Scientist: The target is a VRR-NUC domain-containing protein from Gammaproteobacteria: MNASEHAEQVALFKWAEFAVGRWPVLDLLYAIPNGGLRPARERTDKCGRRVRFSVEAQKLRAEGVKSGVPDICLPVASGPFHGLYIELKTRTGRPSDAQRRWVAALSRQGYRAEICHGWAQARTVIEDYLGPAETVDPDHRPPVQPVAYPAPRPERLCSCEAERLPS

The starting minibinder is: MSEEEKQEWLSVVEIILDFGPPPKEFLKKQGFSEEELERLDKIFEKLKEAKEILEKGDYEEFQKVFEEAIKEHKEEIIKKLKNQ

Predicted complex (target, then binder):
Amino acid sequence: MNASEHAEQVALFKWAEFAVGRWPVLDLLYAIPNGGLRPARERTDKCGRRVRFSVEAQKLRAEGVKSGVPDICLPVASGPFHGLYIELKTRTGRPSDAQRRWVAALSRQGYRAEICHGWAQARTVIEDYLGPAETVDPDHRPPVQPVAYPAPRPERLCSCEAERLPS
Amino acid sequence: MSEEEKQEWLSVVEIILDFGPPPKEFLKKQGFSEEELERLDKIFEKLKEAKEILEKGDYEEFQKVFEEAIKEHKEEIIKKLKNQ
Repeated sequence: MNASEHAEQVALFKWAEFAVGRWPVLDLLYAIPNGGLRPARERTDKCGRRVRFSVEAQKLRAEGVKSGVPDICLPVASGPFHGLYIELKTRTGRPSDAQRRWVAALSRQGYRAEICHGWAQARTVIEDYLGPAETVDPDHRPPVQPVAYPAPRPERLCSCEAERLPS
Repeated sequence: MSEEEKQEWLSVVEIILDFGPPPKEFLKKQGFSEEELERLDKIFEKLKEAKEILEKGDYEEFQKVFEEAIKEHKEEIIKKLKNQ
């Protein structure tokens, strides 16, 4: 996450902490970590592209952290959806191909998954997802329906991108 | 604190103030007493104070007052809802 995206995410979570007063379930909103504790270094990968890495990021990948996973999750069922994922970008930020594929895969699994440009747009998505505060049922369970999707063609990213979307 | 960071925090505070505390009718349906509603109003006034502190450029005091007010607001809401 770059510095501008960091500021957007901090703003969103500060708003969400206050908004617990209307939607107590917002206490479950959480961030999915995407980096290590040390500055990243750059090197050229076997495809000739410049990539950033850190020792801590390599450890996190070994622990199951995956590239392209949305930054934010609200694990609260609402309407037909099992939960909400948000990829938070700056106003001018562009989602990666991996991020777009994650959003599509999560949507097929019965989640609402959104790419939001700025914390105010993300706030609006959360408010729309939850609806009026008096209608939220903490015991709500959406129907579990198997998501059918076509058998994936082998997705062969450049060998530098080793992570795959969940399926 | 840079001017850009200050303006970003001002934007956050202003949206929270405009968003406002939960409607009192909603809180009364959740069982909040008039005394409990008064406490929530006092906490919200601390958020207005935090904005003024930030405008004066005292970032350290702003963070202290702002974080405490947000925490107290959440605790009052959650404490009440746990008893239901």

Colleague: All structures and outcomes here come from comparing computed predictions, not from measurements.

Scientist: Binder Ile70, in helix 3, rests against target Lys14, Glu17 and Phe18. How would you describe the impact of isoleucine 70 to lysine?

Colleague: Negative, the prediction says, so the starting design remains the baseline. The variant cannot be placed reliably on the target. A positive charge probably sits badly beside target Lys14 and Phe18.

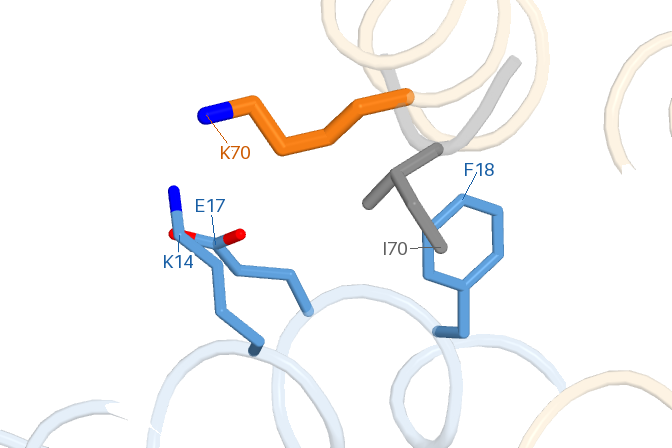
Isoleucine 70 to lysine, with the old side chain gray, the new one orange, and target Lys14, Glu17 and Phe18 blue. Only one of the repeated predictions is pictured each time, with dashes for its possible hydrogen bonds; only those that persist from model to model count as bonds in the text.

Scientist: Binder Gly20, in helix 1, grazes target Phe18 and Arg22. What is the expected effect of glycine 20 to histidine?

Colleague: It is expected to diminish binding greatly, and is dropped. No dependable bound arrangement emerges. Glycine has no side chain, so there may be no room for a ring here.

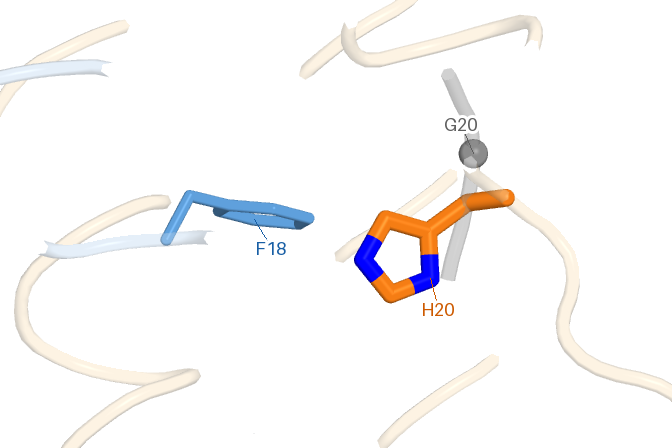
Glycine 20 to histidine, beside target Phe18.

Scientist: Binder Glu8, in helix 1, only brushes target Ala7. If we change glutamate 8 to arginine, does the binder hold on differently?

Colleague: Yes, it is predicted to hold on better, and this becomes the baseline. Arg8 lies against target Ala7, Glu8 and Ala11, forming a salt bridge with that glutamate. Its reach and complementary charge probably both help.

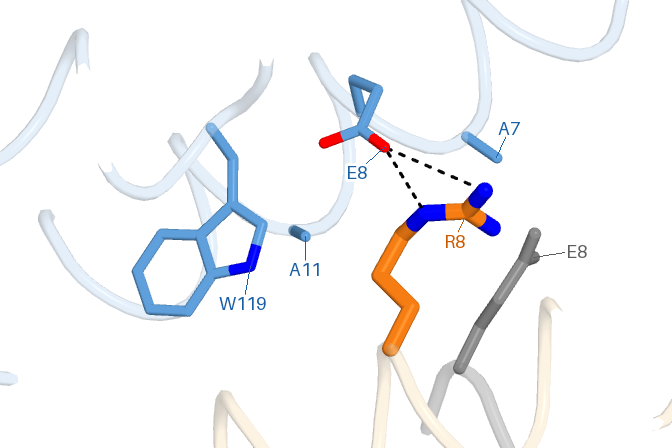
Glutamate 8 to arginine, with target Ala7, Glu8, Ala11 and Trp119.

Scientist: Binder His73, in helix 3, leans on target Phe18. How does binding shift, if at all, with histidine 73 to isoleucine?

Colleague: Predicted binding shifts sharply downward, so histidine stays. Ile73 still meets target Phe18, but binder Ile16, Phe19 and Ile70 lose target Trp15, Ala19 and Phe18, respectively. Replacing a flat ring with a branched chain may disturb the surrounding fit, despite a new salt bridge from binder Lys82 to target Asp27.

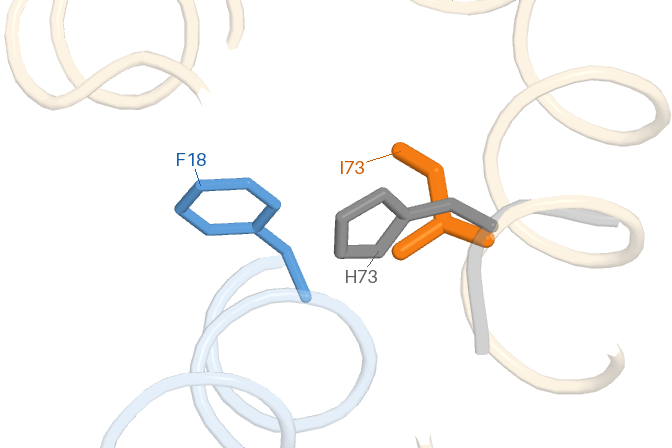
Histidine 73 to isoleucine, beside target Phe18.

Scientist: Binder Ile77, a turn further along, covers target Gly21. What impact does isoleucine 77 to asparagine have?

Colleague: A negative one, as modelled, and the baseline stands. Asn77 only skims target Val20 and Gly21, and binder Lys74 loses its salt bridge to target Asp27. A polar amide probably covers this patch less well.

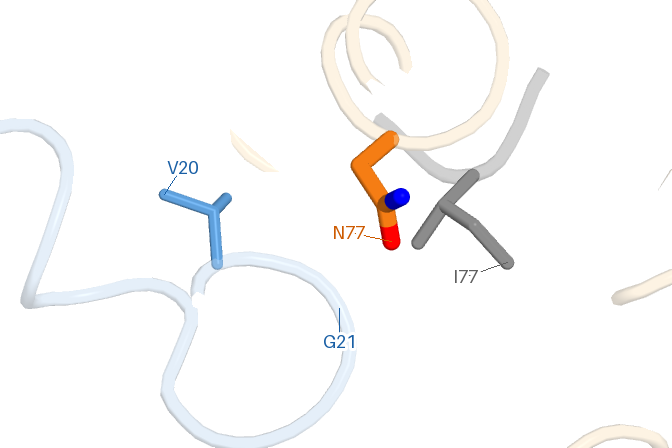
Isoleucine 77 to asparagine, with target Val20 and Gly21.

Scientist: Binder Pro23, in helix 1, hardly reaches target Arg22. What should I expect from proline 23 to methionine?

Colleague: It is expected to enhance binding, and is carried forward. Met23 spreads over target Phe18, Gly21 and Arg22. That longer reach seems to outweigh losses elsewhere, including the hydrogen bond from binder Phe19's backbone to target Arg22.

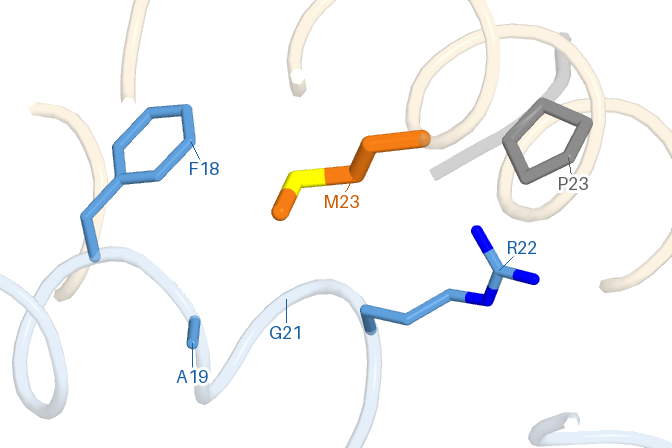
Proline 23 to methionine, with the old binder overlaid on the new pose, near target Phe18, Ala19, Gly21 and Arg22.

Scientist: This round combines isoleucine 15 to alanine, isoleucine 70 to leucine and lysine 82 to arginine. Binder Ile15 touches target Trp119 and Arg123, binder Ile70 meets target Lys14, Glu17 and Phe18, and binder Lys82 has no regular partner. Does the hold change?

Colleague: Yes, the predicted hold improves, and all three edits join the baseline. Ala15 keeps the same partners, Leu70 keeps target Glu17 and Phe18, and Arg82 takes over from binder Lys74 in pairing with target Asp27. Binder Ser11 also gains a hydrogen bond to target Trp119, perhaps because the smaller alanine lets helix 1 settle closer. No single edit can take the credit.

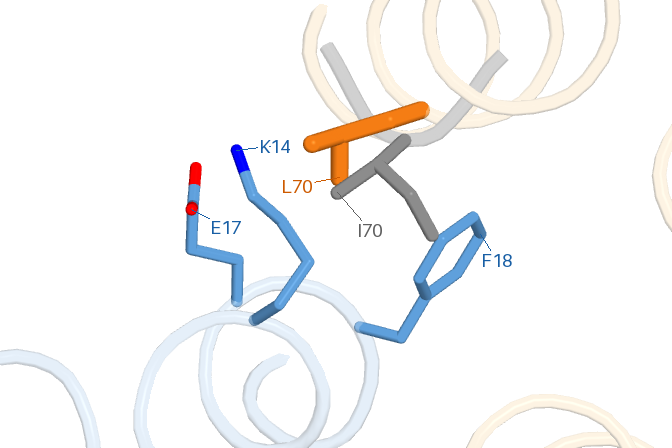
Isoleucine 70 to leucine, with target Lys14, Glu17 and Phe18.

Scientist: Binder Phe26, in helix 1, contacts target Gly21, Arg22, Pro24 and Ala133. Does binding shift with phenylalanine 26 to tyrosine?

Colleague: It hardly shifts in the prediction, so phenylalanine stays. Tyr26 keeps target Arg22 and Pro24 and trades the others for Glu134. The shared aromatic ring probably does most of the work.

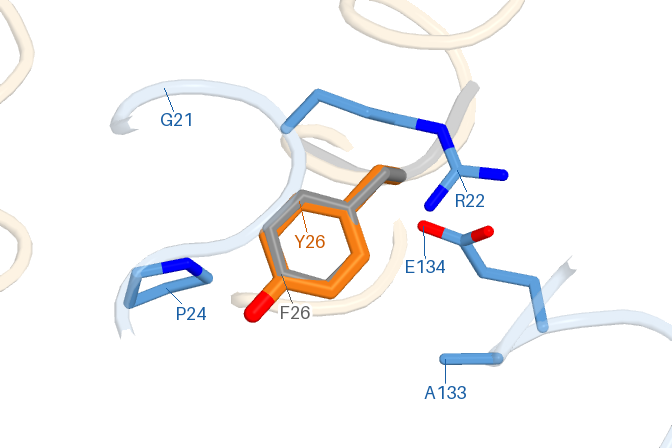
Phenylalanine 26 to tyrosine, with target Gly21, Arg22, Pro24, Ala133 and Glu134.

Scientist: Binder Lys29 grazes target Glu134, binder Leu47 in helix 2 touches target Phe18, and binder Leu70 meets target Glu17 and Phe18. What is the joint impact of lysine 29 to arginine, leucine 47 to tyrosine and leucine 70 to valine?

Colleague: Strongly negative, by prediction, and none is kept. Arg29 and Tyr47 have the same partners as before, while Val70 loses target Phe18. Extra bulk on one side of that ring and less reach on another may spoil the fit, though the edits cannot be separated.

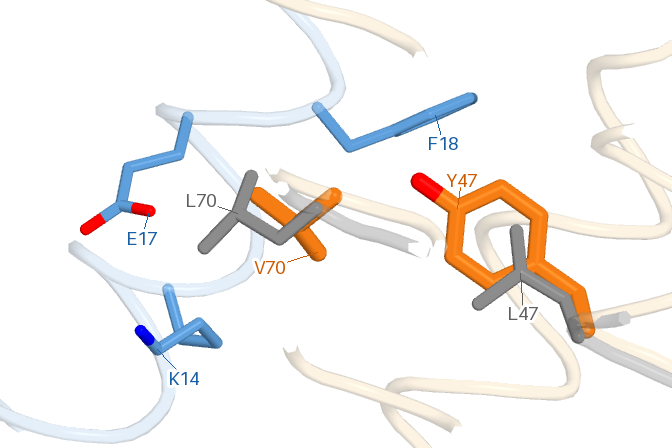
Leucine 70 to valine and leucine 47 to tyrosine, with target Lys14, Glu17 and Phe18.

Scientist: Binder Arg8 pairs with target Glu8, while binder Met23 and Phe26 both cover target Gly21 and Arg22. What is expected from arginine 8 to glutamate, methionine 23 to glycine and phenylalanine 26 to tyrosine together?

Colleague: They are expected to diminish binding greatly, so the baseline stands. The new glutamate touches target Trp119 but sits near the like-charged target Glu8. Gly23 scarcely reaches target Arg22, and Tyr26 keeps only target Gly21. Since tyrosine alone changes little, repulsion and lost methionine packing are the likelier causes.

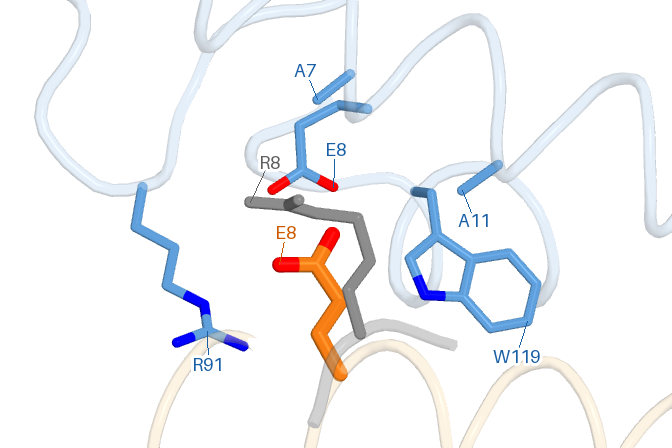
Arginine 8 to glutamate, with target Ala7, Glu8, Ala11, Arg91 and Trp119.

Scientist: Binder Ser11 hydrogen-bonds to target Trp119. With serine 11 to valine, does the binder hold on differently?

Colleague: Yes, it is predicted to lose much of its hold, so serine stays. Val11 merely brushes target Trp119, and binder Arg8 loses its salt bridge. Valine lacks the hydroxyl for hydrogen bonding, and its branching may displace this end of helix 1.

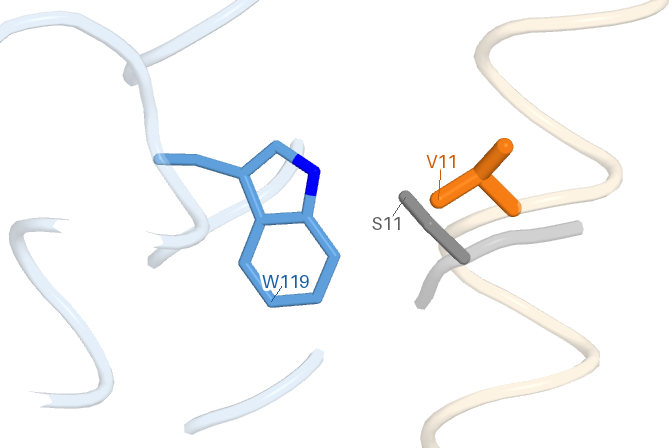
Serine 11 to valine, beside target Trp119.

Scientist: Binder Leu81, late in helix 3, rests on target Gly21. How does binding shift with leucine 81 to serine?

Colleague: Downward, as computed, so leucine is retained. Ser81 makes no lasting contact, and binder Ile78 and Arg82 lose target Val20 and Asp27, respectively. Serine is probably too small and polar to seat the helix end.

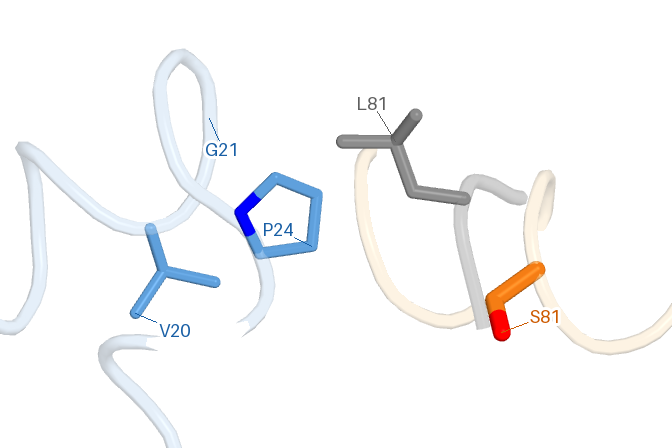
Leucine 81 to serine, with target Val20, Gly21 and Pro24.

Scientist: Binder Arg8 pairs with target Glu8, and binder Phe26 covers the patch around target Arg22. Binder His73 now both touches target Phe18 and hydrogen-bonds to its backbone. What impact do arginine 8 to proline, phenylalanine 26 to glutamate and histidine 73 to leucine have?

Colleague: A severely negative one is predicted, and all are discarded. No trustworthy complex emerges, so there are no contacts to interpret. Proline may distort the helix, and the other edits remove rings from the interface, but the blame cannot be divided.

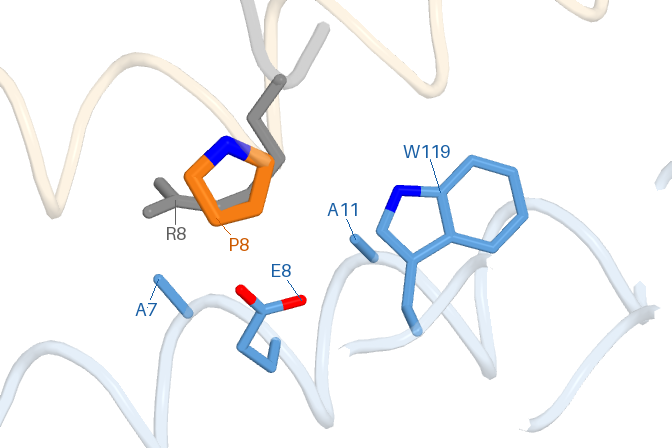
Arginine 8 to proline, with target Ala7, Glu8, Ala11 and Trp119.

Scientist: Given those contacts between binder His73 and target Phe18, what is the expected effect of histidine 73 to arginine?

Colleague: It is expected to weaken binding greatly, so histidine stays. Arg73 keeps both the packing and the hydrogen bond, so its own contacts don't explain the result. Elsewhere, binder Ala15 and Leu81 lose target Trp119 and Gly21, respectively. With isoleucine also faring badly, histidine's compact ring may be what matters.

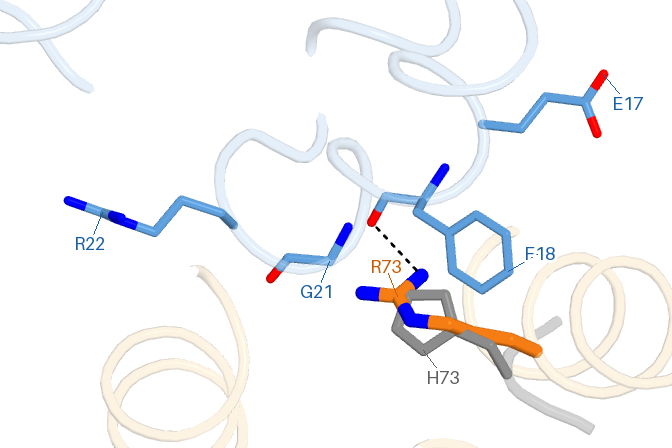
Histidine 73 to arginine, with target Glu17, Phe18, Gly21 and Arg22.

Scientist: Binder Arg8 lies along target Ala7, Glu8 and Ala11. Does arginine 8 to serine change the hold?

Colleague: Yes, the modelled hold is far weaker, and arginine remains. Ser8 only grazes target Ala11 and Trp119, and binder Ser11 loses its hydrogen bond. Avoiding a negative charge is apparently not enough here; the site seems to need a long, positive side chain.

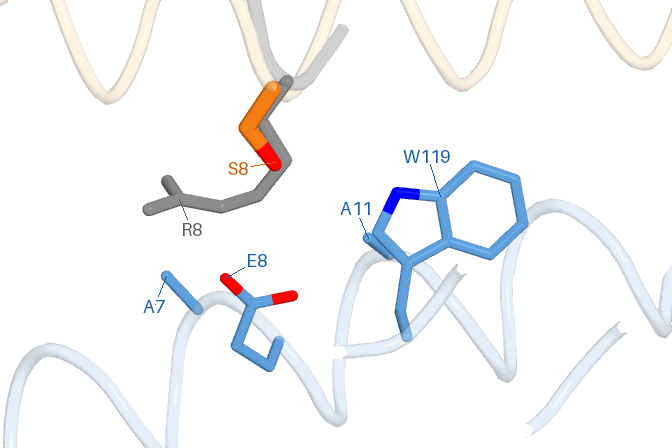
Arginine 8 to serine, with target Ala7, Glu8, Ala11 and Trp119.

Scientist: Binder Ile78, in helix 3, sits against target Val20. How does binding shift with isoleucine 78 to histidine?

Colleague: It shifts downward in the prediction, so the edit is dropped. His78 instead touches target Asp27 and hydrogen-bonds to it. That polar bond, which competes with water, may not repay the lost hydrophobic contact.

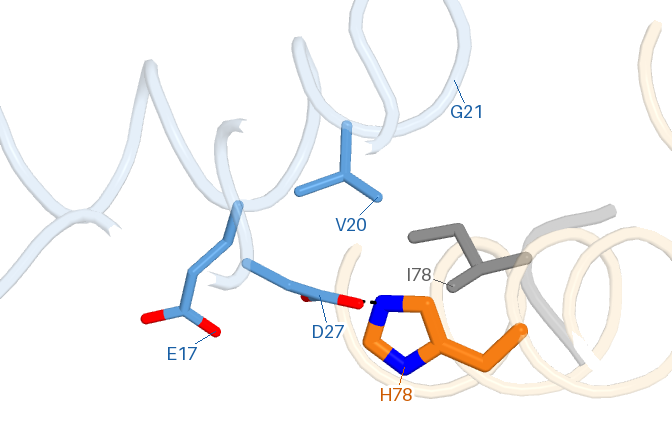
Isoleucine 78 to histidine, with target Glu17, Val20, Gly21 and Asp27.

Scientist: Binder Leu70 meets target Glu17 and Phe18. How would you describe the impact of leucine 70 to tyrosine?

Colleague: Negligible, as predicted, and leucine stays. Tyr70 keeps both partners, although binder Lys74 loses a salt bridge to target Glu17. The position seems to accept a larger uncharged side chain that still reaches target Phe18.

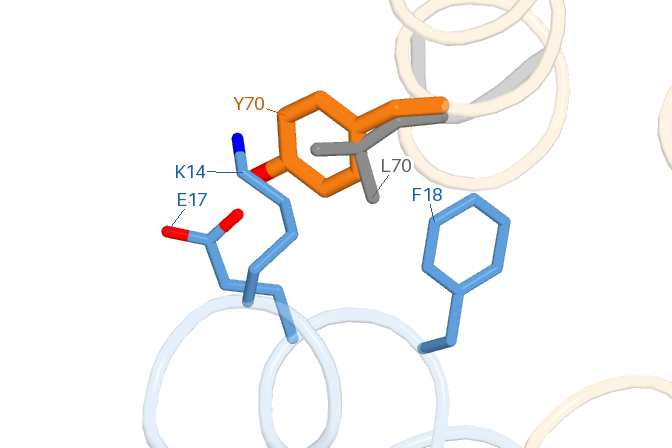
Leucine 70 to tyrosine, with target Lys14, Glu17 and Phe18.

Scientist: Binder Met23 lies over target Gly21 and Arg22. What is the expected effect of methionine 23 to glutamine?

Colleague: Essentially no effect is expected, so the baseline is unchanged. Gln23 covers the same residues, suggesting that length matters more here than hydrophobicity.

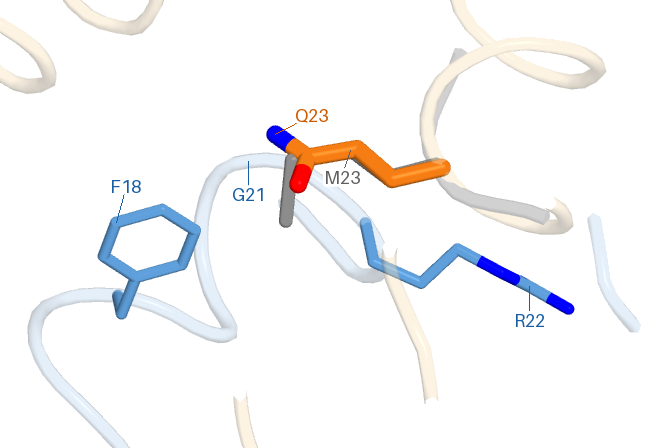
Methionine 23 to glutamine, with target Phe18, Gly21 and Arg22.

Scientist: Which design ranks best overall?

Colleague: The baseline from round seven, predicted to bind far better than the start. It carries glutamate 8 to arginine, isoleucine 15 to alanine, proline 23 to methionine, isoleucine 70 to leucine and lysine 82 to arginine.

Its sequence is: MSEEEKQRWLSVVEAILDFGPPMKEFLKKQGFSEEELERLDKIFEKLKEAKEILEKGDYEEFQKVFEEALKEHKEEIIKKLRNQ

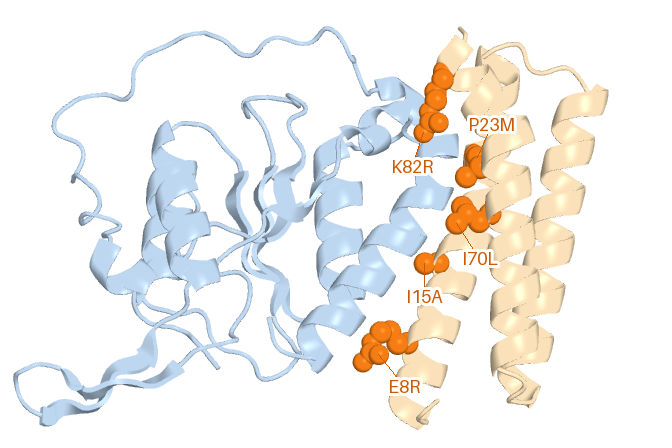
The whole final complex, with the target pale blue, the binder pale orange and side chains that differ from the start as orange spheres.

Scientist: So what does this target want from a binder?

Colleague: The predictions favor a close, mostly hydrophobic fit around target Phe18, supplied by binder Ile16, Phe19, Leu47, Phe66, Leu70 and His73, with tyrosine tolerated at 70. Along binder helix 1, they favor arginine at 8 to pair with target Glu8, serine at 11 to bond with target Trp119, and a long side chain at 23 and an aromatic ring at 26 to cover target Arg22. Along helix 3, they favor hydrophobic residues at 77, 78 and 81, near target Val20 and Gly21. Binder Ala15 and Arg82 are supported only as part of a combination.

They disfavor an acidic or short residue at binder position 8, valine at 11, bulk at 20, lysine at 70, polar replacements at 77, 78 or 81, and replacing His73, even when its own contacts appear to survive.